Antibody variants against a halobacterial dCTP deaminase

The target is dCTP deaminase from Halobacteria.

Target sequence: MDLTAFVDDLVYEPTQTESRGLDLTVDSILRVTESGRVDFGGGELDKAETEPVETEKRDPDDDYGWWELSAGVYLIEYNETLSVPEGMTLVLQTRDAVRTRGAFHPTLHLGTGESLDPVPLTVGAGGIKIKENARLSTVLAD

Starting antibody Fv, numbered sequentially along each chain: VH: QVQLVQSGAEVKKPGASVKVSCKAFGYTMTSFSIHWVRQAPGQGLEWVGWINRYNGETNYAQKFQGRVTMTRDTSISTAYMELSRLRSDDTAVYYCARANKTTQILRIWGQGTMVTVSS VL: DIQMTQSPSSVSASVGDRVTIACRASESLSMFLNWYQQRPGKAPQLLIYAVDVLYSGVPSRFSGSGSGTDFTLTINSLQPEDFATYYCQQNKKDPFTFGGGTKLEIK

Backbone model:
């Protein structure tokens, strides 16, 4: 009866279900490196170019590293996969803890067959540090 | 549906090579790492090696170093494990398995390929 | 390489029994410990990940526990379909080694 029925590949379900919804975790982060292009009709759309951002461990013995992001636009890919049932819409919001720590992304409404990732993350002038598998977003039932 | 389908059983003589294929369905092969695990008759599971999703780099268990090669052909969604200089103690079922993206938890397993090495 | 030691190597039990299987690692694993079930003639299947999280569709009679180097798989109220061999595996670092397995036989 909770959202876990529509989400696969959870990293650690007990922690991801502690909040007001289901928290999703970051798998990879891409930095936007060159502009894309948009138009009215769709015939001149062009994707922005991206490159992966590598993590750095603060101590070689750590299990996980960190993305240290400067200001810019990034694309997030999640560990999890959504399977939105027919007739339902799920809402994806920036996790509450993230939006006060230097980054945010749009609220998205996801219906059946729509792709979860990539999701654009805007990083403010102060930057943000993101640990591998950090909870970045919260899924809610609409 | 996500699945891995492996090539059929093989019978080989000592000193030969075998190449086992593992075809992926229902997902993009470059998004997930592929591991290879073997099981000799009546024995436990033994990790052989993997090919990672990021750049296709490989790492092998030490006992197979120099005899095993793992590759993938993303255009046909197929991974391969080739084992050379076969010995009778290489007789085993060889599994391919897809990990989850980051933590290398083996979620999806192929059906296994029996490789028999006998004189 | 991280050595994984499983005990017992086999156990016989009756339907309805509680069974406990131990797994010990040669170094601390944090949360990087998984359990697999292998039924006769079948490929292994993921049962528990991250020490104690049931994989999707796994009955609640299965549970995992432990920390550091010592981990346990518990089956409450054993069912006939639980005849299988159970393996622990560490996914902390390659080579991603398995325990020796525990064969569960129902009397």

All structures and outcomes described here are computed predictions that have not been checked by measurement.

1. Here heavy-chain R53N + T102P sharply lowers predicted binding. In the starting design, heavy-chain R53 in CDR-H2 forms a salt bridge with target D27, and T102 in CDR-H3 hydrogen-bonds to target D27 and N79. The variant cannot be placed reliably on the target. Asparagine lacks the charge and proline cannot donate a hydrogen bond, so either could be responsible. The starting design remains the incumbent.

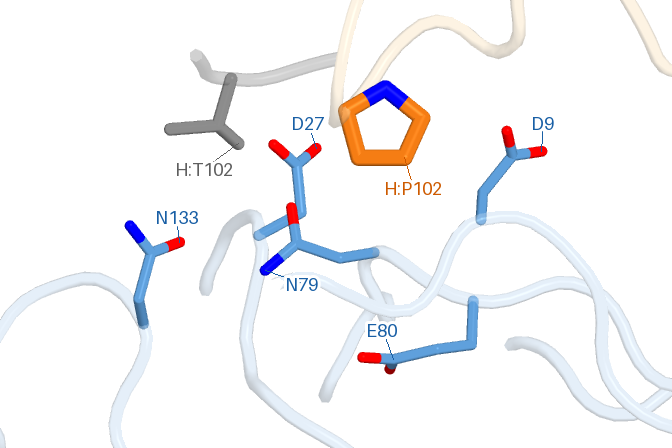
Heavy-chain T102P with target D9, D27, N79, E80 and N133, showing the old side chain in gray, the new one in orange and target residues in blue. Only one of the repeated predictions is pictured each time, with dashes for its possible hydrogen bonds; the description keeps to bonds found in a majority of the models.

2. The binder carrying heavy-chain R53G + light-chain A50L is predicted to underperform the incumbent by a wide margin. No dependable binding mode emerges. Glycine cannot keep the salt bridge to target D27, while leucine may be too bulky where the CDR-L2 alanine rests against target Y12.

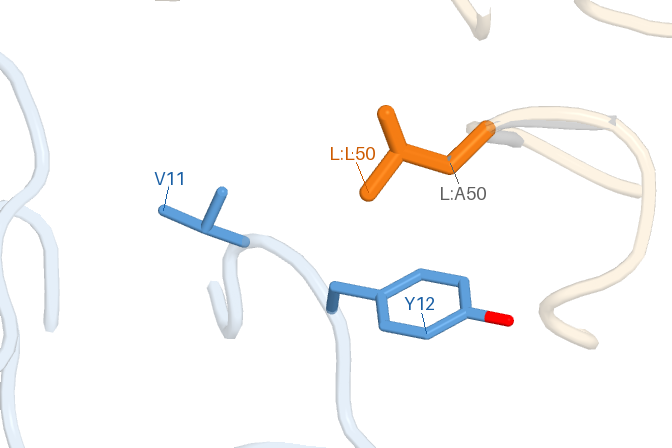
Light-chain A50L, overlaid on the incumbent's pose, with target V11 and Y12.

3. The binder is altered by heavy-chain T102Y + light-chain V53H. Its modelled grip is greatly loosened, and its placement becomes uncertain. Tyrosine may not fit where threonine bonds to target D27 and N79, and histidine puts a larger, more polar group where the CDR-L2 valine meets target Y12 and P14.

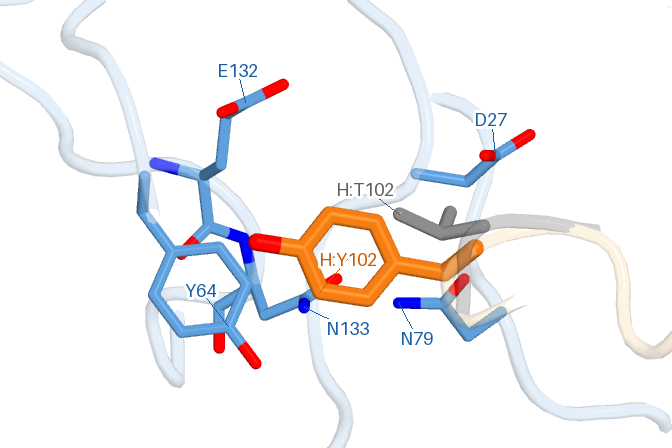
Heavy-chain T102Y, overlaid on the incumbent's pose, with target D27, Y64, N79, E132 and N133.

4. Introduced into this binder, heavy-chain T102N + light-chain M31L is roughly neutral for predicted binding. The asparagine hydrogen-bonds to target N133 instead of D27 and N79. In CDR-L1, leucine gives up methionine's contact with target Y12, while heavy-chain T103 now lies against target V11. These gains and losses may cancel, and neither substitution is kept.

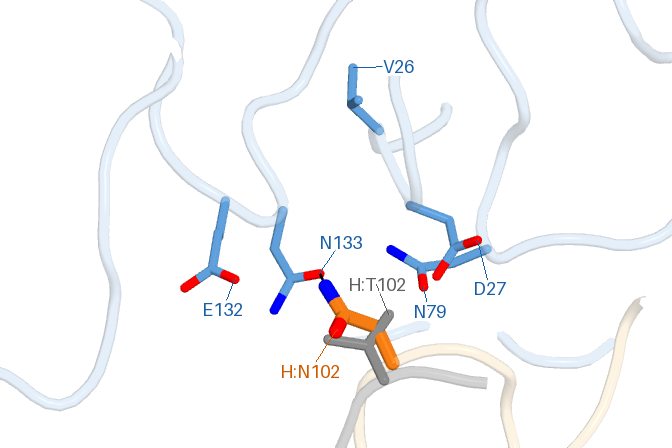
Heavy-chain T102N with target V26, D27, N79, E132 and N133.

5. Here light-chain F32A + V53L greatly lowers computed binding and leaves the complex poorly defined. Alanine removes the CDR-L1 ring that lies against target D63 and Y64, probably sacrificing a broad contact surface. Leucine adds bulk beside target Y12 and P14, but its effect cannot be separated from the loss of the ring.

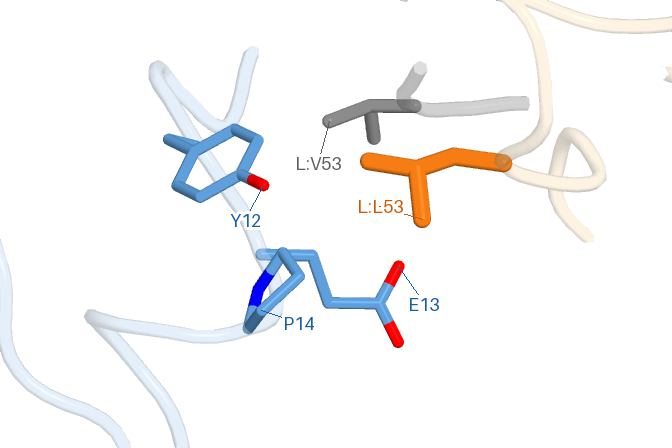
Light-chain V53L with target Y12, E13 and P14.

6. The variant with heavy-chain T103S + light-chain D52I falls far short of the incumbent in predicted binding. Its orientation on the target is unresolved. Heavy-chain T103 has no consistent contact in the incumbent, whereas light-chain D52 in CDR-L2 hydrogen-bonds to target Y12. Isoleucine's side chain cannot make that bond, which is the simpler explanation, although serine could also unsettle CDR-H3.

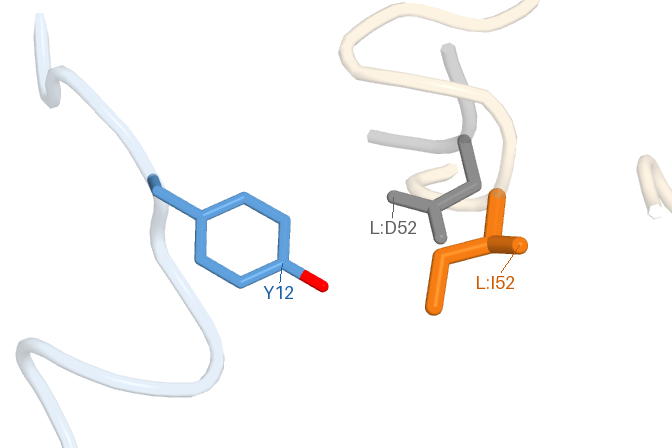
Light-chain D52I with target Y12.

7. The binder is altered by heavy-chain T102N + light-chain V53A. Its predicted grip is thereby greatly tightened. The asparagine keeps the hydrogen bonds to target D27 and N79, and also lies against D27 and bonds to its backbone. The alanine retains contact with target Y12 but not P14. Nearby, light-chain Y49 gains a hydrogen bond to the backbone of target E13, and light-chain D52 settles against target Y12. A smaller side chain may let CDR-L2 sit closer, though neither substitution is tested alone. Both are carried forward in the new incumbent.

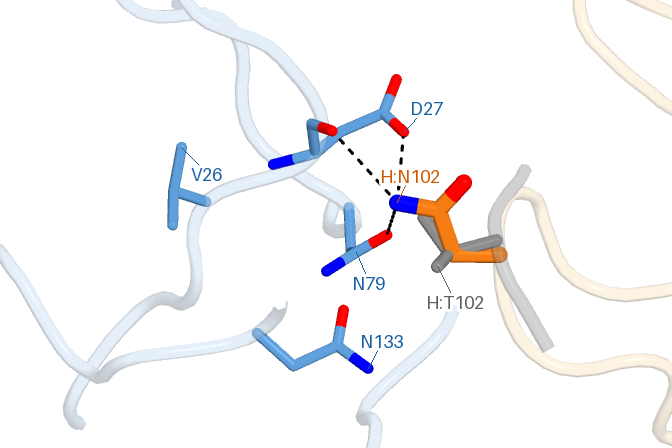
Heavy-chain T102N with target V26, D27, N79 and N133.

8. Introduced into the new incumbent, heavy-chain N100K + light-chain F32R is a setback for predicted binding. The CDR-H3 lysine keeps asparagine's contact with target D9, meets N79 and hydrogen-bonds to the backbone of Y78 and N79. The arginine forms a salt bridge with target D63 but loses the contact with Y64. The binder also shifts: heavy-chain R53 loses its salt bridge to target D27, and heavy-chain K101 its hold on target Y78 and N79. The new contacts seem not to repay those displaced.

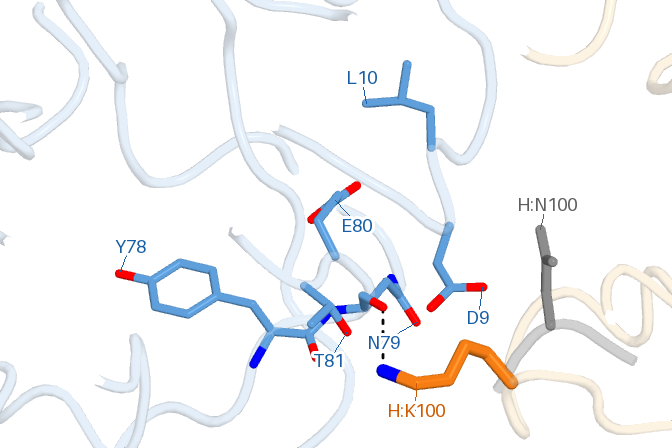
Heavy-chain N100K with target D9, L10, Y78, N79, E80 and T81.

9. Here heavy-chain R98S + T103S steeply lowers expected binding, and no reliable complex is obtained. Heavy-chain R98, at the base of CDR-H3, forms a salt bridge with target D9 that a short, neutral serine cannot replace. Heavy-chain T103 only grazes target V11 and N133, but serine there also features in variant 6 and may contribute.

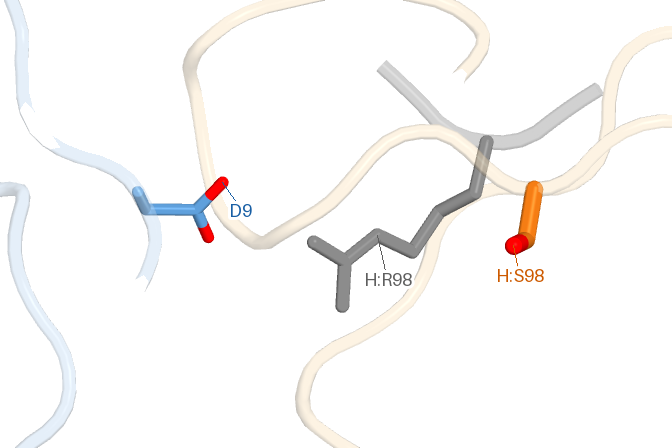
Heavy-chain R98S with target D9.

10. Carrying heavy-chain N100G + light-chain D52E, the binder is predicted to underperform the incumbent severely. Its position on the target is uncertain. Glycine removes the side chain that meets target D9 and may make CDR-H3 too flexible. Glutamate preserves the charge, but its extra length may spoil the hydrogen bond and close fit that aspartate has with target Y12.

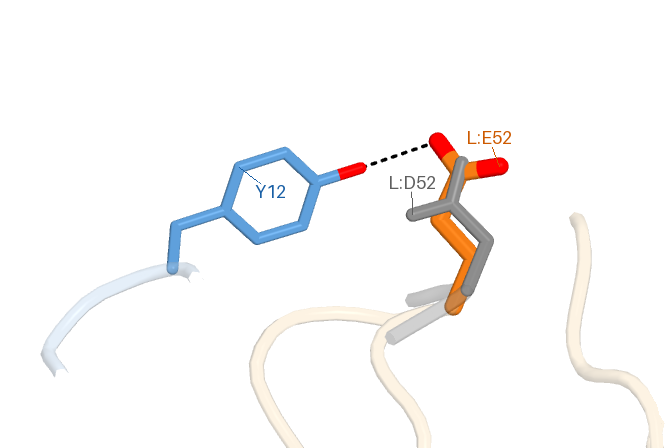
Light-chain D52E with target Y12.

11. The binder is altered by heavy-chain F32Y + light-chain F32Y. Its computed grip is much loosened. The heavy-chain tyrosine, in CDR-H1, turns a marginal contact with target D9 into a hydrogen bond. The light-chain tyrosine trades packing against target D63 and Y64 for a hydrogen bond to Y64. Meanwhile, heavy-chain K101 and R107 stop packing against target D27 and D9, respectively, and heavy-chain N102 loses its bond to the backbone of target D27. Accommodating the hydroxyl groups may disturb the fit of CDR-H3.

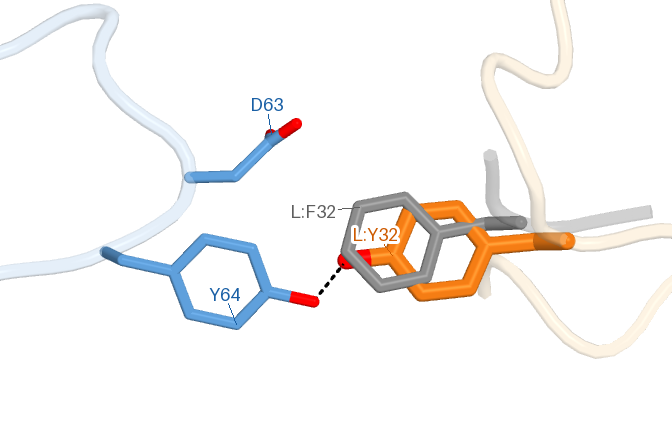
Light-chain F32Y with target D63 and Y64.

12. Introduced together, heavy-chain R107H + light-chain Y49W is a major setback for modelled binding and yields no trustworthy arrangement. Histidine is shorter than arginine and mostly neutral, so it is unlikely to keep the CDR-H3 salt bridge and packing with target D9. At the light-chain framework position, tryptophan is bulkier and lacks the hydroxyl that probably bonds to the backbone of target E13.

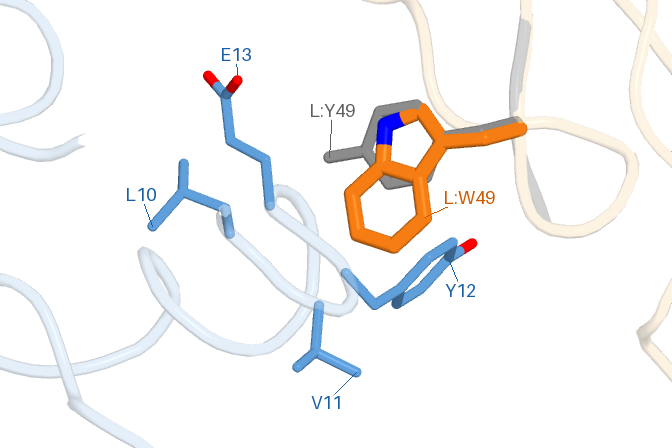
Light-chain Y49W, overlaid on the incumbent's pose, with target L10, V11, Y12 and E13.

13. Here heavy-chain R53K + R98E drastically lowers predicted binding, leaving the binding mode undetermined. The original arginines form salt bridges with target D27 and D9, respectively. Glutamate would be expected to repel target D9. Lysine stays positive but lacks arginine's reach and flat hydrogen-bonding group, so it cannot be assumed harmless.

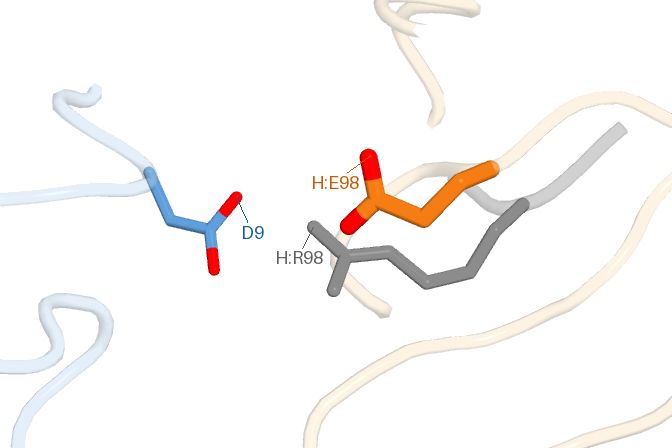
Heavy-chain R98E with target D9.

14. The binder carrying light-chain F32Y + D52Y trails far behind the incumbent in computed binding and cannot be positioned with confidence. Tyrosine at light-chain position 32 may disrupt packing against target D63 and Y64, as in variant 11. At light-chain position 52, a large ring may crowd target Y12, against which the compact aspartate fits and hydrogen-bonds.

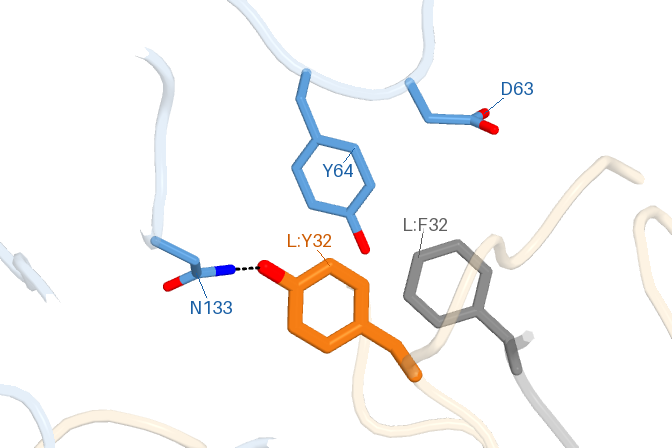
Light-chain F32Y with target D63, Y64 and N133.

15. The binder is altered by heavy-chain N102T + light-chain K92R. Its predicted grip is thereby tightened. The restored threonine gives up asparagine's contacts with target D27, keeps a hydrogen bond to N79, and both bonds to and rests against N133. In CDR-L3, arginine forms a salt bridge with target D63, which lysine only brushed. Elsewhere, heavy-chain N100 and light-chain D52 stop packing against target D9 and Y12, respectively, and light-chain S30 loses its hydrogen bond to target D63. The salt bridge may outweigh these losses, though its effect is not isolated. This variant becomes the incumbent.

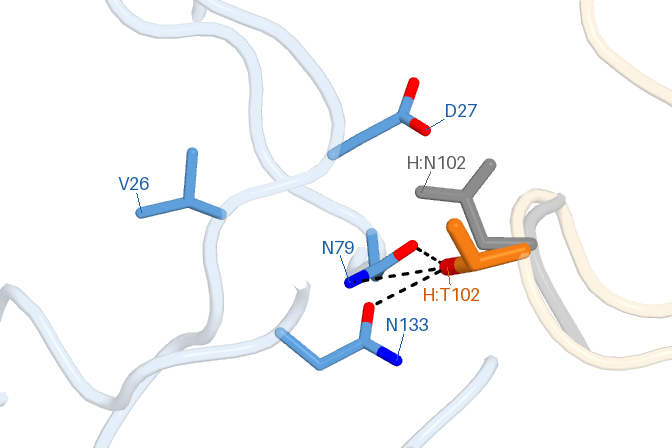
Heavy-chain N102T with target V26, D27, N79 and N133.

16. Introduced into that design, heavy-chain M29F + light-chain Y55Q is an improvement for predicted binding. Neither position, in CDR-H1 and CDR-L2 respectively, consistently touches the target before or after, so direct contacts do not explain the result. Heavy-chain N100 regains its contact with target D9, and the backbone of heavy-chain T102 gains a hydrogen bond to target N79, which suggests an indirect effect on loop shape. Both substitutions are kept.

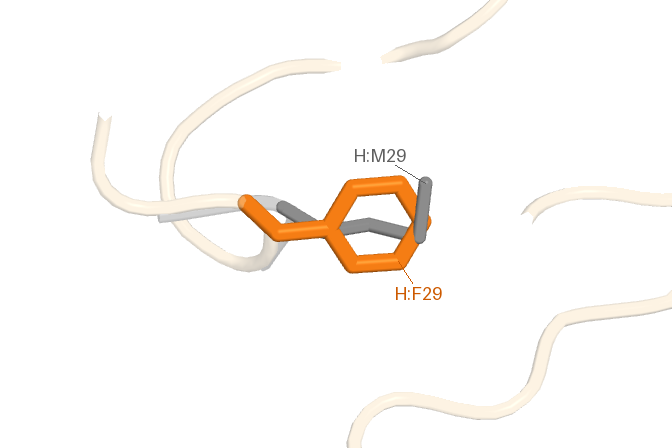
Heavy-chain M29F, with no target residue close enough to be drawn.

17. Here heavy-chain R98Y + K101I greatly lowers expected binding, and no clear binding mode remains. Tyrosine cannot form the salt bridge with target D9. Isoleucine replaces a long lysine that lies along target D27 and N79 and hydrogen-bonds to the backbone of Y78. Removing positive charge from CDR-H3 probably suits this acidic surface poorly, and the incumbent stands.

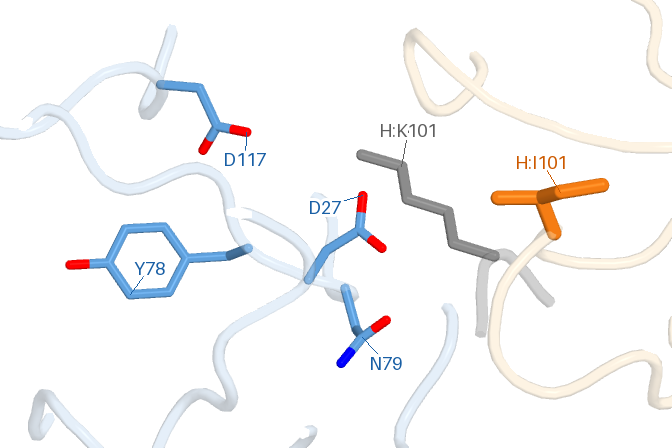
Heavy-chain K101I, overlaid on the incumbent's pose, with target D27, Y78, N79 and D117.

The best design overall is variant 16, which differs from the start by heavy-chain M29F and light-chain V53A + Y55Q + K92R. It is predicted to bind far better than the start, and its interface is modelled with confidence.

Final sequence: VH: QVQLVQSGAEVKKPGASVKVSCKAFGYTFTSFSIHWVRQAPGQGLEWVGWINRYNGETNYAQKFQGRVTMTRDTSISTAYMELSRLRSDDTAVYYCARANKTTQILRIWGQGTMVTVSS VL: DIQMTQSPSSVSASVGDRVTIACRASESLSMFLNWYQQRPGKAPQLLIYAVDALQSGVPSRFSGSGSGTDFTLTINSLQPEDFATYYCQQNRKDPFTFGGGTKLEIK

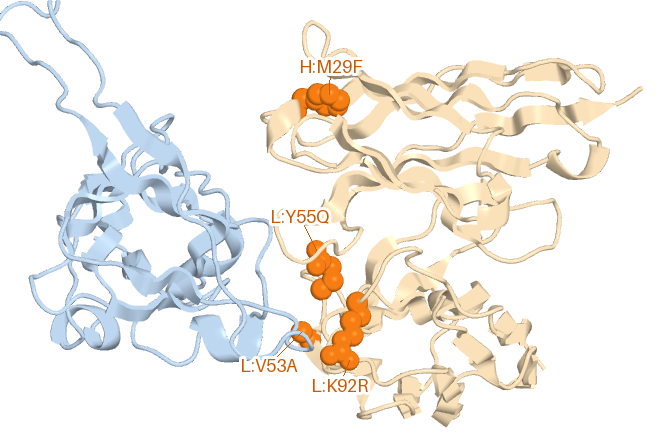
The whole final complex, with the target in pale blue, the binder in pale orange and the side chains that differ from the start as orange spheres.

The predictions favor a binder that meets this target's aspartates with arginines: heavy-chain R53 at target D27, heavy-chain R98 and R107 at target D9, and light-chain R92 at target D63. In CDR-H3, they favor heavy-chain N100 beside target D9 and L10, heavy-chain K101 reaching the backbone of target Y78, and heavy-chain T103 against target V11. Heavy-chain position 102 suits a small polar residue, threonine or asparagine, that can hydrogen-bond among target D27, N79 and N133.

Around target Y12, the favored arrangement is a close fit by light-chain M31, Y49, A50, D52 and A53, with compact side chains at the last three positions. Light-chain F32 supplies a nonpolar ring against target D63 and Y64.

Because substitutions come in pairs, these preferences are inferences. The predictions argue against removing positive charge near target D9 and D27, adding bulk at light-chain positions 50, 52 and 53, replacing light-chain F32, or putting proline or a large ring at heavy-chain position 102. They also disfavor new polar contacts that come at the expense of the existing hold on target D27.